Editing a minibinder against a Bacillaceae minor capsid protein

The target was a minor capsid protein from Bacillaceae, or possibly one domain of it.

Target sequence: MIRSIPLSLLVHEVTYEEYLENERYGETYAQPVTIKKVRMEPVLSQQQRTSATVREQSMDRYILFFDMTHSEPKVQFKEKSKVTFNGQTYTVSKVSEVYAFSTIPHHIEVMLA

Starting binder: SLLREVVEEVKDMYMVLGGLRPRMIRDYFKIKGYSRRFKRRVVELLREYDEEMGRIIREVILN

This is the structural model for those sequences.
């Protein structure tokens, strides 16, 4: 049995606005939801000096960790949705569900850009 | 015991987070405020379980 992400690491709150498909009215978003007990983990930028390579992709990003045991409310994350943290708004670029030994995810990793 | 519980939590974090997320593990120990002596004992038990895991965790929490 794999333990949940320790609650002591889940000290952040974010605002989530789900992207709504809207071909007639452009991009729209659902009512904001505050998600509690998550972790906003900064991604270390791989700072690559241009030495005749194409590895110039240093950028500050976050991965949002949503723990299926502790984080609330339960949200089905959708690409293109907005996440706001400390006055900064990010776009959901990728959602990865991490399974241990269960039919439900242990936690969800949300790539933010 | 607290020591055993911490060792098991570290094992589980290592397993589900794809081996290691150094900042997350470091923050876990920093938030808890465990002494350097306690950290050494955690590493000792981790090495007993998995030598490579123990060495990696040592680098993260004991510098």
């Amino acid at each position: 049995m794999i333990r949940s992400i320790p609650l002591s690491l889940l000290v952040h709150e974010v605002t989530y606005e789900e992207y709504l498909e809207n071909e007639r009215y452009g991009e729209t978003y659902a009512q904001p939801v505050t998600i509690k007990k998550v972790r906003m983990e900064p991604v270390l930028s791989q700072q690559q000096r241009t030495s005749a390579t194409v590895r110039e992709q240093s950028m500050d990003r976050y991965i949002l960790f949503f723990d299926m045991t502790h984080s609330e409310p339960k949200v089905q994350f959708k690409e293109k949705s907005k996440v706001t943290f400390n006055g900064q708004t990010y776009t959901v670029s990728k959602v990865s569900e991490v399974y241990a030994f269960s039919t439900i995810p242990h936690h969800i990793e949300v790539m933010l850009a | 015991s607290l020591l055993r519980e911490v060792v098991e939590e570290v094992k589980d974090m290592y397993m589900v987070l794809g081996g290691l997320r150094p900042r997350m593990i470091r923050d876990y120990f920093k938030i808890k405020g465990y002494s350097r002596r306690f950290k050494r004992r955690v590493v000792e038990l981790l090495r007993e379980y998995d030598e490579e895991m123990g060495r990696i965790i040592r680098e993260v929490i004991l510098n």

All structures here were computed models, and all binding outcomes were predictions drawn from them, not measurements.

The first round put threonine in place of Asp12, a residue of the binder's first helix that touched target Ile2 and held target Arg3 by a salt bridge and a backbone hydrogen bond. According to the structural model, the edit decreased binding. Threonine merely rested against Arg3, and although binder Glu5 took over the salt bridge, that apparently did not compensate.

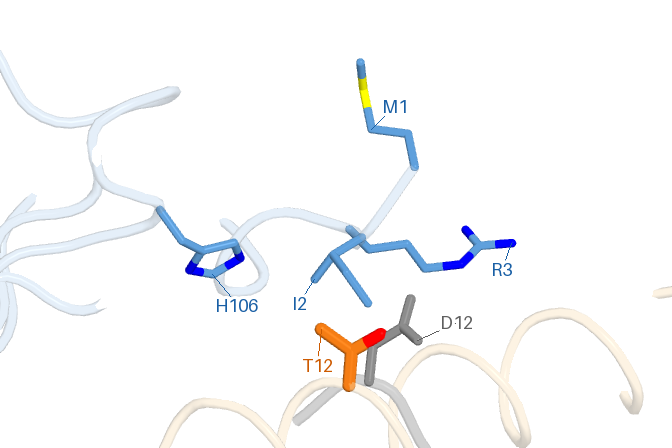
Threonine (new, orange) in place of Asp12 (old, gray), with target Ile2 and Arg3 (blue). Here and below, any dashes link polar atoms that lie close in one sampled model; the text follows the consensus of the predictions, so the two can differ.

Next came alanine in place of Glu9, tryptophan in place of Asp12 and isoleucine in place of Tyr28. Asp12 had gripped target Arg3, Glu9 had touched target Pro6, and second-helix Tyr28 had covered target Pro6 and Leu9. Versus the current lead, still the starting design, this variant was predicted to be much the weaker binder. It could not be placed reliably on the target, so the cause remained unclear.

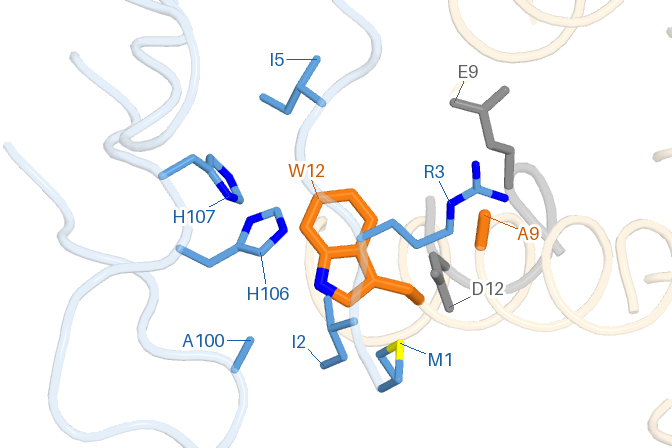
Tryptophan at 12 and alanine at 9, with target Ile2, Arg3 and Ile5.

Round three tried leucine in place of Val16, which lay in the first helix against target Ile2, His106 and His107. In the modeled complex, this was an affinity-reducing edit. Leucine traded His107 for target Ala100, while binder Leu17 reached target Ile5 and His107. Its shape may have suited this patch less well.

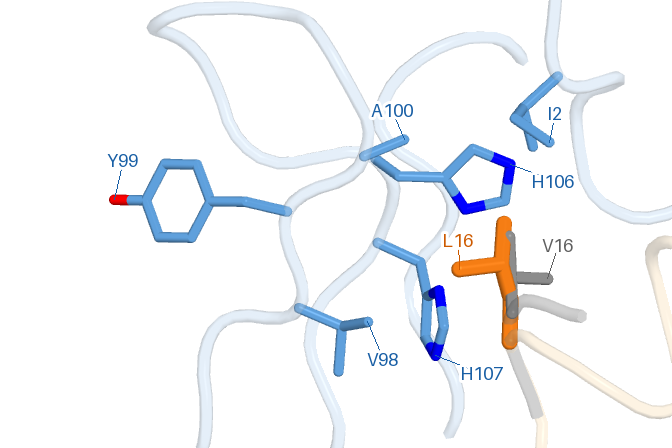
Leucine in place of Val16, with target Ile2, Ala100, His106 and His107.

Round four combined aspartate in place of Glu9, beside target Pro6, with proline in place of Gly19 and histidine in place of Leu20, which made no lasting contact where a loop entered the second helix. The edits strengthened predicted binding, and the variant became the current lead. Asp9 kept Pro6 and, like binder Glu5, formed a salt bridge with target Arg3, though Val16 lost target Ile2. Charge pairing or a stiffer loop may have helped, but no edit was tested alone.

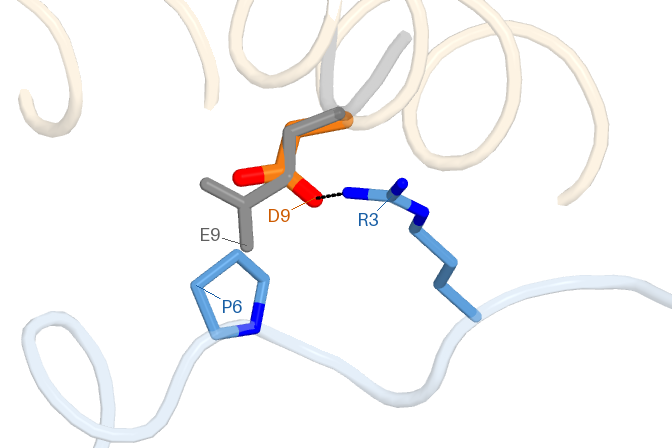
Aspartate in place of Glu9, with target Arg3 and Pro6.

That design received serine in place of Asp12, tyrosine in place of Val16 and proline in place of Arg21. On the target, Asp12 had touched Ile2 and Arg3, Val16 had met His106 and His107, and Arg21 had paired with Glu109. It seemed that the edits left predicted affinity lower. Serine kept the backbone bond to Arg3, but tyrosine lay on target Ile2 and Ala100 instead of the histidines, and proline made no lasting contact. Leaving the histidines may have contributed.

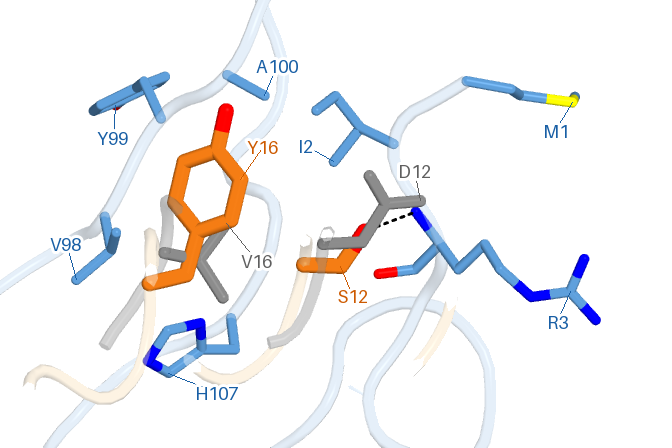
Tyrosine at 16 and serine at 12, with target Ile2, Arg3 and Ala100.

Round six put isoleucine in place of Leu17, arginine in place of Lys32 and isoleucine in place of Val43. Leu17 had grazed target Phe65, His107 and Glu109, loop residue Lys32 had brushed target Ser8, and third-helix Val43 had no regular partner. With these edits, the modeled binder held the target about as firmly, and the current lead stayed. Ile17 settled on Phe65 and Arg32 hydrogen-bonded to Ser8, without evident benefit.

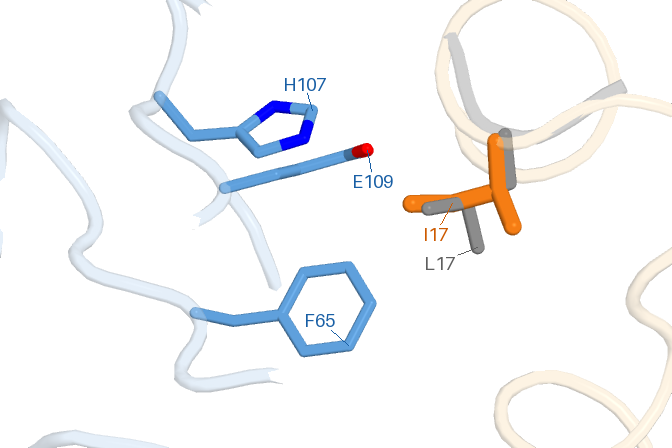
Isoleucine in place of Leu17, with target Phe65, His107 and Glu109.

Round seven returned to leucine in place of Val16, which now touched only target His106 and His107. According to the structural model, binding decreased. Leucine gained target Ile2 but again lost His107, and binder Arg21 parted from target Glu109. Those losses perhaps outweighed a new contact between Leu17 and target Phe65.

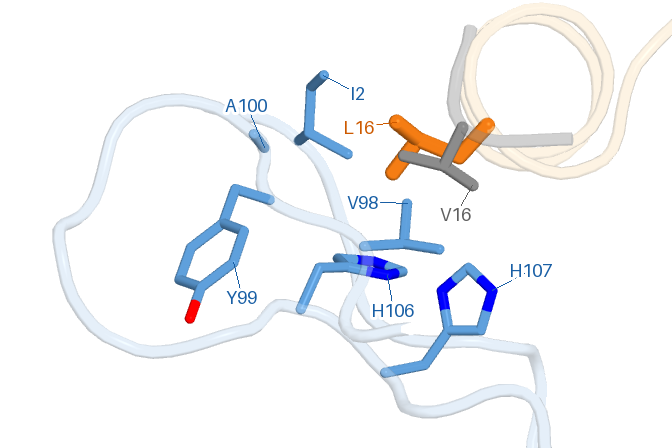
Leucine in place of Val16, with target Ile2, His106 and His107.

Isoleucine in place of Val16 followed, beside the same target histidines. Versus the current lead, it was predicted to be about an equally good binder, and it was not kept. Isoleucine touched target Ile2, Val98, Ala100 and His106. It too lost His107, so that loss alone could not explain leucine's result. Branching near the backbone, shared by valine and isoleucine, may have mattered in this setting.

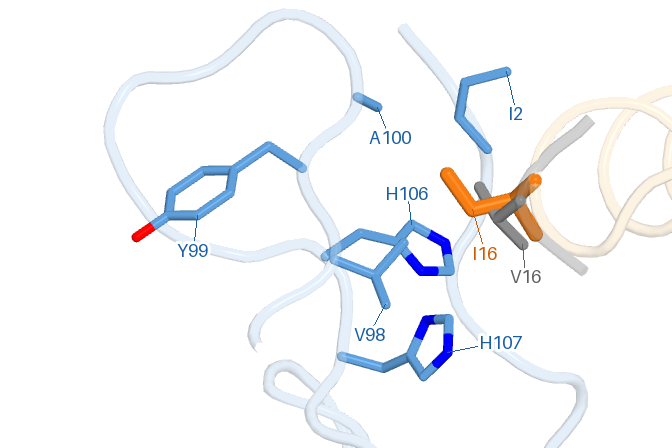
Isoleucine in place of Val16, with target Ile2, Val98, Ala100 and His106.

Round nine put phenylalanine in place of Glu5, proline in place of Glu8 and glutamine in place of Met24. Both glutamates had contacted target Arg3, while second-helix Met24 had nestled among target Leu9, Arg39 and Phe65. The combination was computed to be strongly affinity-reducing, and no dependable binding arrangement emerged. A lost charge, proline within a helix and a polar group at a largely greasy site were all plausible causes.

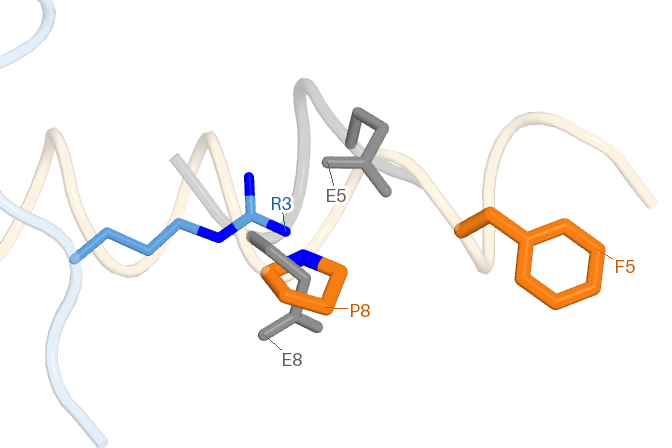
Phenylalanine at 5 and proline at 8, overlaid on the earlier pose, with target Arg3.

Round ten brought threonine in place of Leu17, tyrosine in place of Arg23 and leucine in place of Asp27. On the target, Leu17 had skimmed Phe65, Arg23 had leaned on Glu41 and Pro42, and Asp27 had formed a salt bridge with Arg39. The edits greatly weakened predicted binding and left the binder's position uncertain. Leucine could not supply aspartate's charge, which was one possible reason.

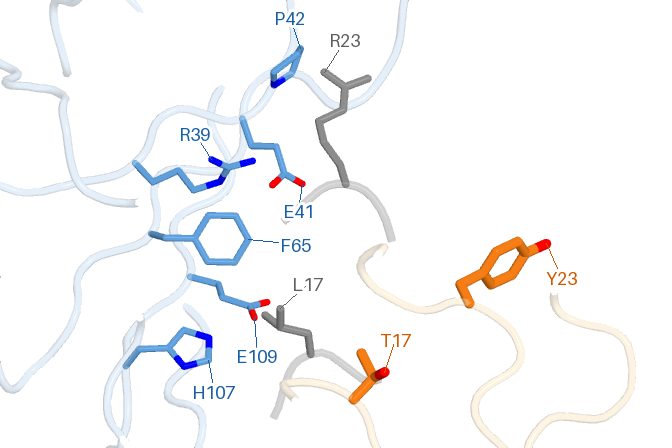
Tyrosine at 23 and threonine at 17, overlaid on the earlier pose, with target Glu41, Pro42 and Phe65.

Round eleven combined threonine in place of Asp12, leucine in place of Val16 and asparagine in place of Ile31. Asp12 had met target Ile2 and Arg3, Val16 the two target histidines, and loop residue Ile31 target Ser8. The edits appeared to leave predicted affinity higher, making this the current lead. Thr12 kept the backbone bond to Arg3, Leu16 touched His106, and Asn31 let go of Ser8. Glu8 gained a hydrogen bond to the target's Met1 backbone, Leu17 met target Phe65, and Arg23 paired with target Glu41, while Arg21 lost target Glu109. Two of these edits had fared worse singly, so their effects probably depended on the surrounding sequence.

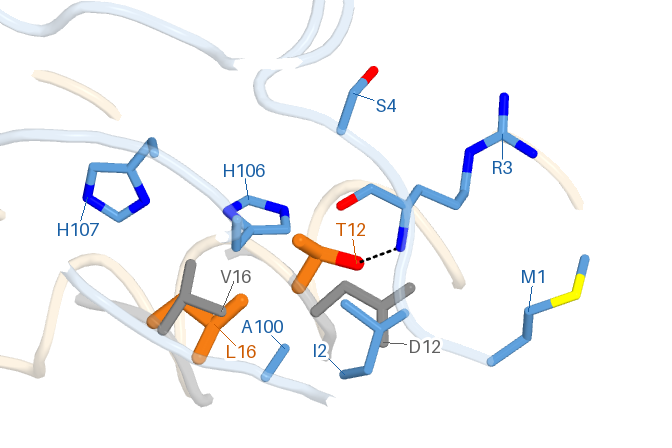
Leucine at 16 and threonine at 12, with target Met1, Arg3 and His106.

Next was glutamate in place of Phe38, a third-helix residue with no lasting target contact. With it, the modeled binder held the target far less firmly. Glu38 also stayed off the target, and binder Asn31 gained contact with target Ser8, so the interface did not explain the loss. The aromatic ring may have supported the binder's own fold.

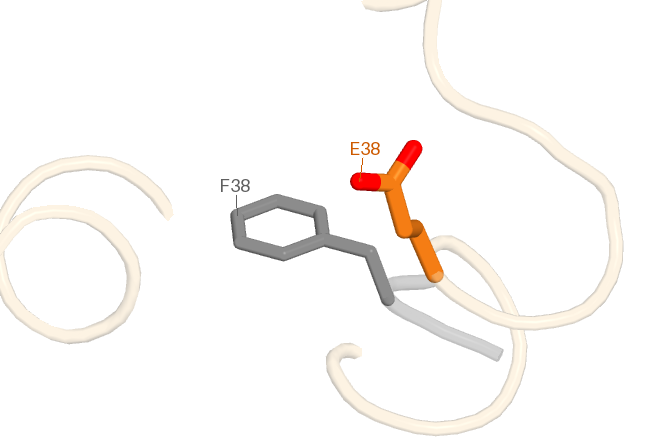
Glutamate in place of Phe38, with no target residue near enough to draw.

Round thirteen put serine in place of Leu17, which now lay against target Ile5 and Phe65. According to the structural model, binding decreased sharply. Serine held neither residue, and the bonds from Glu8 to target Met1 and from Arg23 to target Glu41 vanished too. A small polar side chain probably could not cover this hydrophobic patch.

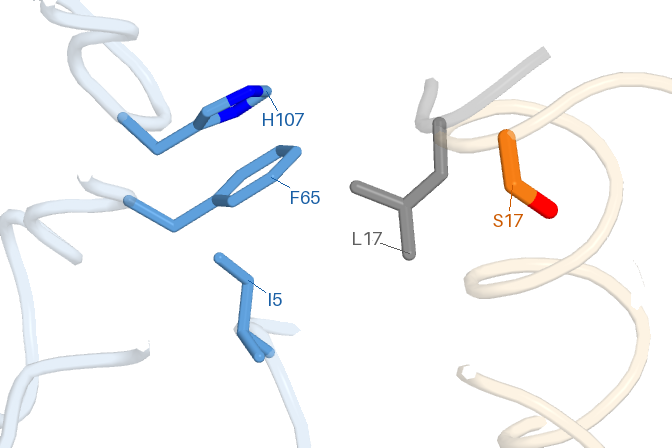
Serine in place of Leu17, with target Ile5, Phe65 and His107.

The first helix then received proline in place of Glu8, glutamine in place of Met13 and phenylalanine in place of Leu17. On the target, Glu8 had engaged Met1 and Arg3, Met13 had touched Pro6, and Leu17 had covered Ile5 and Phe65. Versus the current lead, this was predicted to be a far weaker binder. Packing largely survived, and Phe17 added target His107, but the Met1 hydrogen bond disappeared. Proline may also have distorted the helix.

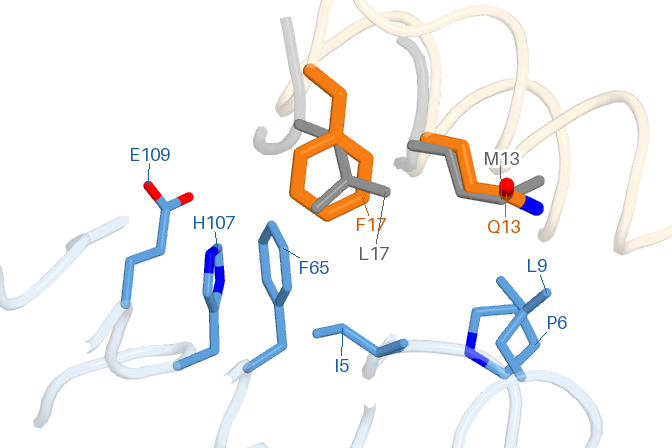
Phenylalanine at 17 and glutamine at 13, with target Ile5, Pro6 and Phe65.

Round fifteen tried tryptophan in place of Glu8, isoleucine in place of Leu17 and arginine in place of Met24. Glu8 and Leu17 had the partners just described, and Met24 had touched target Leu9, Arg39, Glu41 and Phe65. The set was computed to be strongly affinity-reducing, with no trustworthy placement. Since isoleucine at 17 had been tolerated earlier, bulk at 8 or a positive charge near Arg39 seemed likelier causes.

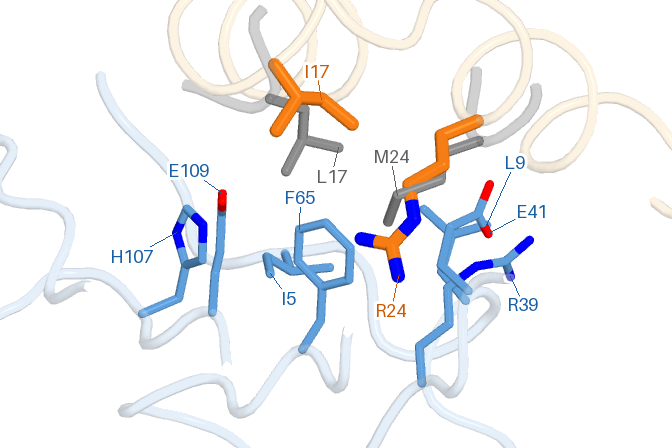
Arginine at 24 and isoleucine at 17, overlaid on the earlier pose, with target Leu9, Arg39 and Phe65.

Round sixteen put aspartate in place of Glu8, leucine in place of Met15 and glycine in place of Leu17, whose target partners included Met1, Ile2 and Phe65, respectively. The edits weakened predicted binding. Asp8 kept the Met1 bond and Leu15 kept Ile2, but glycine left Leu17's patch uncovered, the likeliest cause. The contacts did not settle why the loss was milder than with serine.

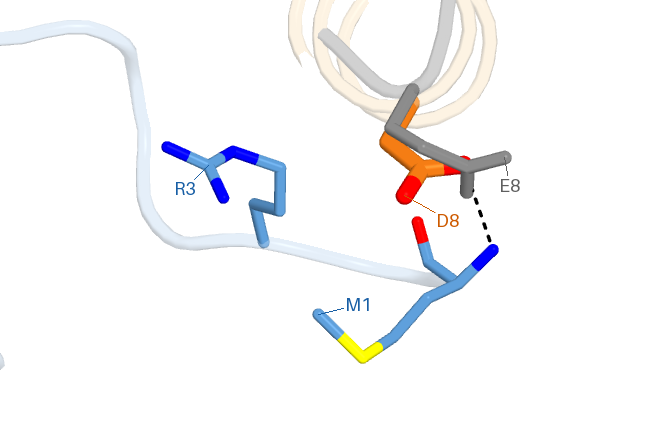
Aspartate in place of Glu8, with target Met1 and Arg3.

Then came tyrosine in place of Glu8, arginine in place of Leu16 and valine in place of Tyr28. On the target, Glu8 had held Met1 and Arg3, Leu16 had touched His106, and Tyr28 had spanned Pro6 and Leu9. It seemed that the edits left predicted affinity far lower. The complex was too uncertain to interpret, though added charge at 16 or the missing ring at 28 could have spoiled packing.

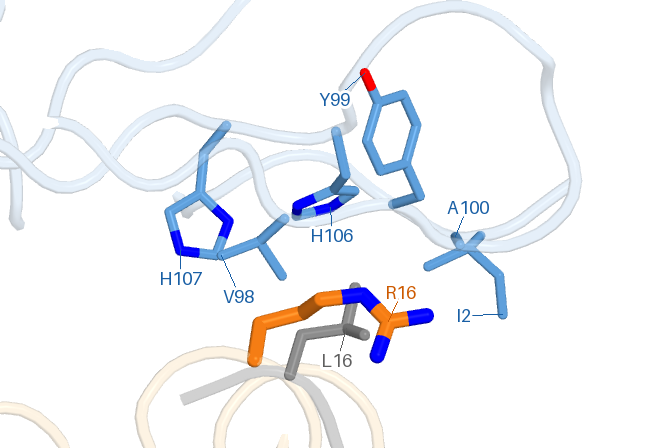
Arginine in place of Leu16, with target Ile2, His106 and His107.

Round eighteen put alanine in place of Arg21, a second-helix residue that no longer had a regular target partner. With alanine, the modeled binder held the target more firmly, and the edit was kept. Ala21 made no lasting contact either, so contacts did not explain the gain. Alanine may have steadied the helix while removing an unpaired charge.

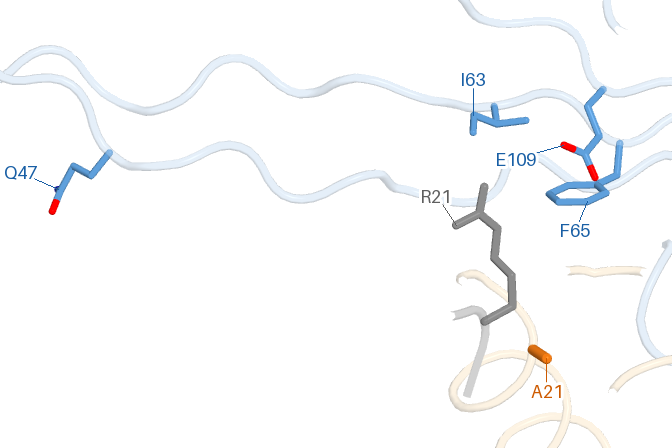
Alanine in place of Arg21, with target Gln47, Ile63, Phe65 and Glu109.

That variant was the best overall, predicted to bind far better than the start. It carried Asp9, Pro19 and His20 from round four, Thr12, Leu16 and Asn31 from round eleven, and Ala21 from round eighteen.

Final binder: SLLREVVEDVKTMYMLLGPHAPRMIRDYFKNKGYSRRFKRRVVELLREYDEEMGRIIREVILN

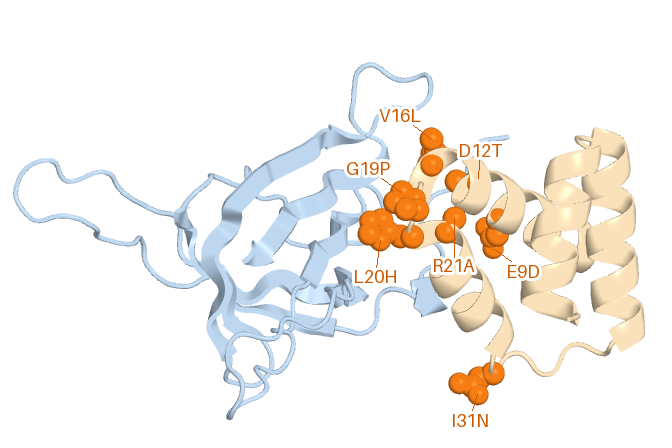
The final complex, with the target pale blue, the binder pale orange and the edited side chains as orange spheres.

Overall, the predictions favored polar partners for the target's N-terminal loop: Glu8 and Thr12 bonding to the backbone of target Met1 and Arg3, and acidic Asp9 pairing with Arg3. They favored a hydrophobic center, with Leu17 on target Ile5 and Phe65, Met24 on target Leu9 and Phe65, Met13 and Tyr28 on target Pro6, and an aliphatic residue at 16 beside target His106. Around it, His20 rested on target Ile63 and Phe65, while Arg23 and Asp27 complemented the charges of target Glu41 and Arg39. Support for Leu17 was direct, whereas most other assignments rested on contacts and combined edits.

The predictions disfavored small or polar residues at 17 and glutamate in place of Phe38, and they preferred alanine to an unpaired arginine at 21. Combinations with proline at 8, a polar residue at 24 or no ring at 28 also fared badly. At 12 and 16, the favored side chain appeared to depend on the edits that accompanied it.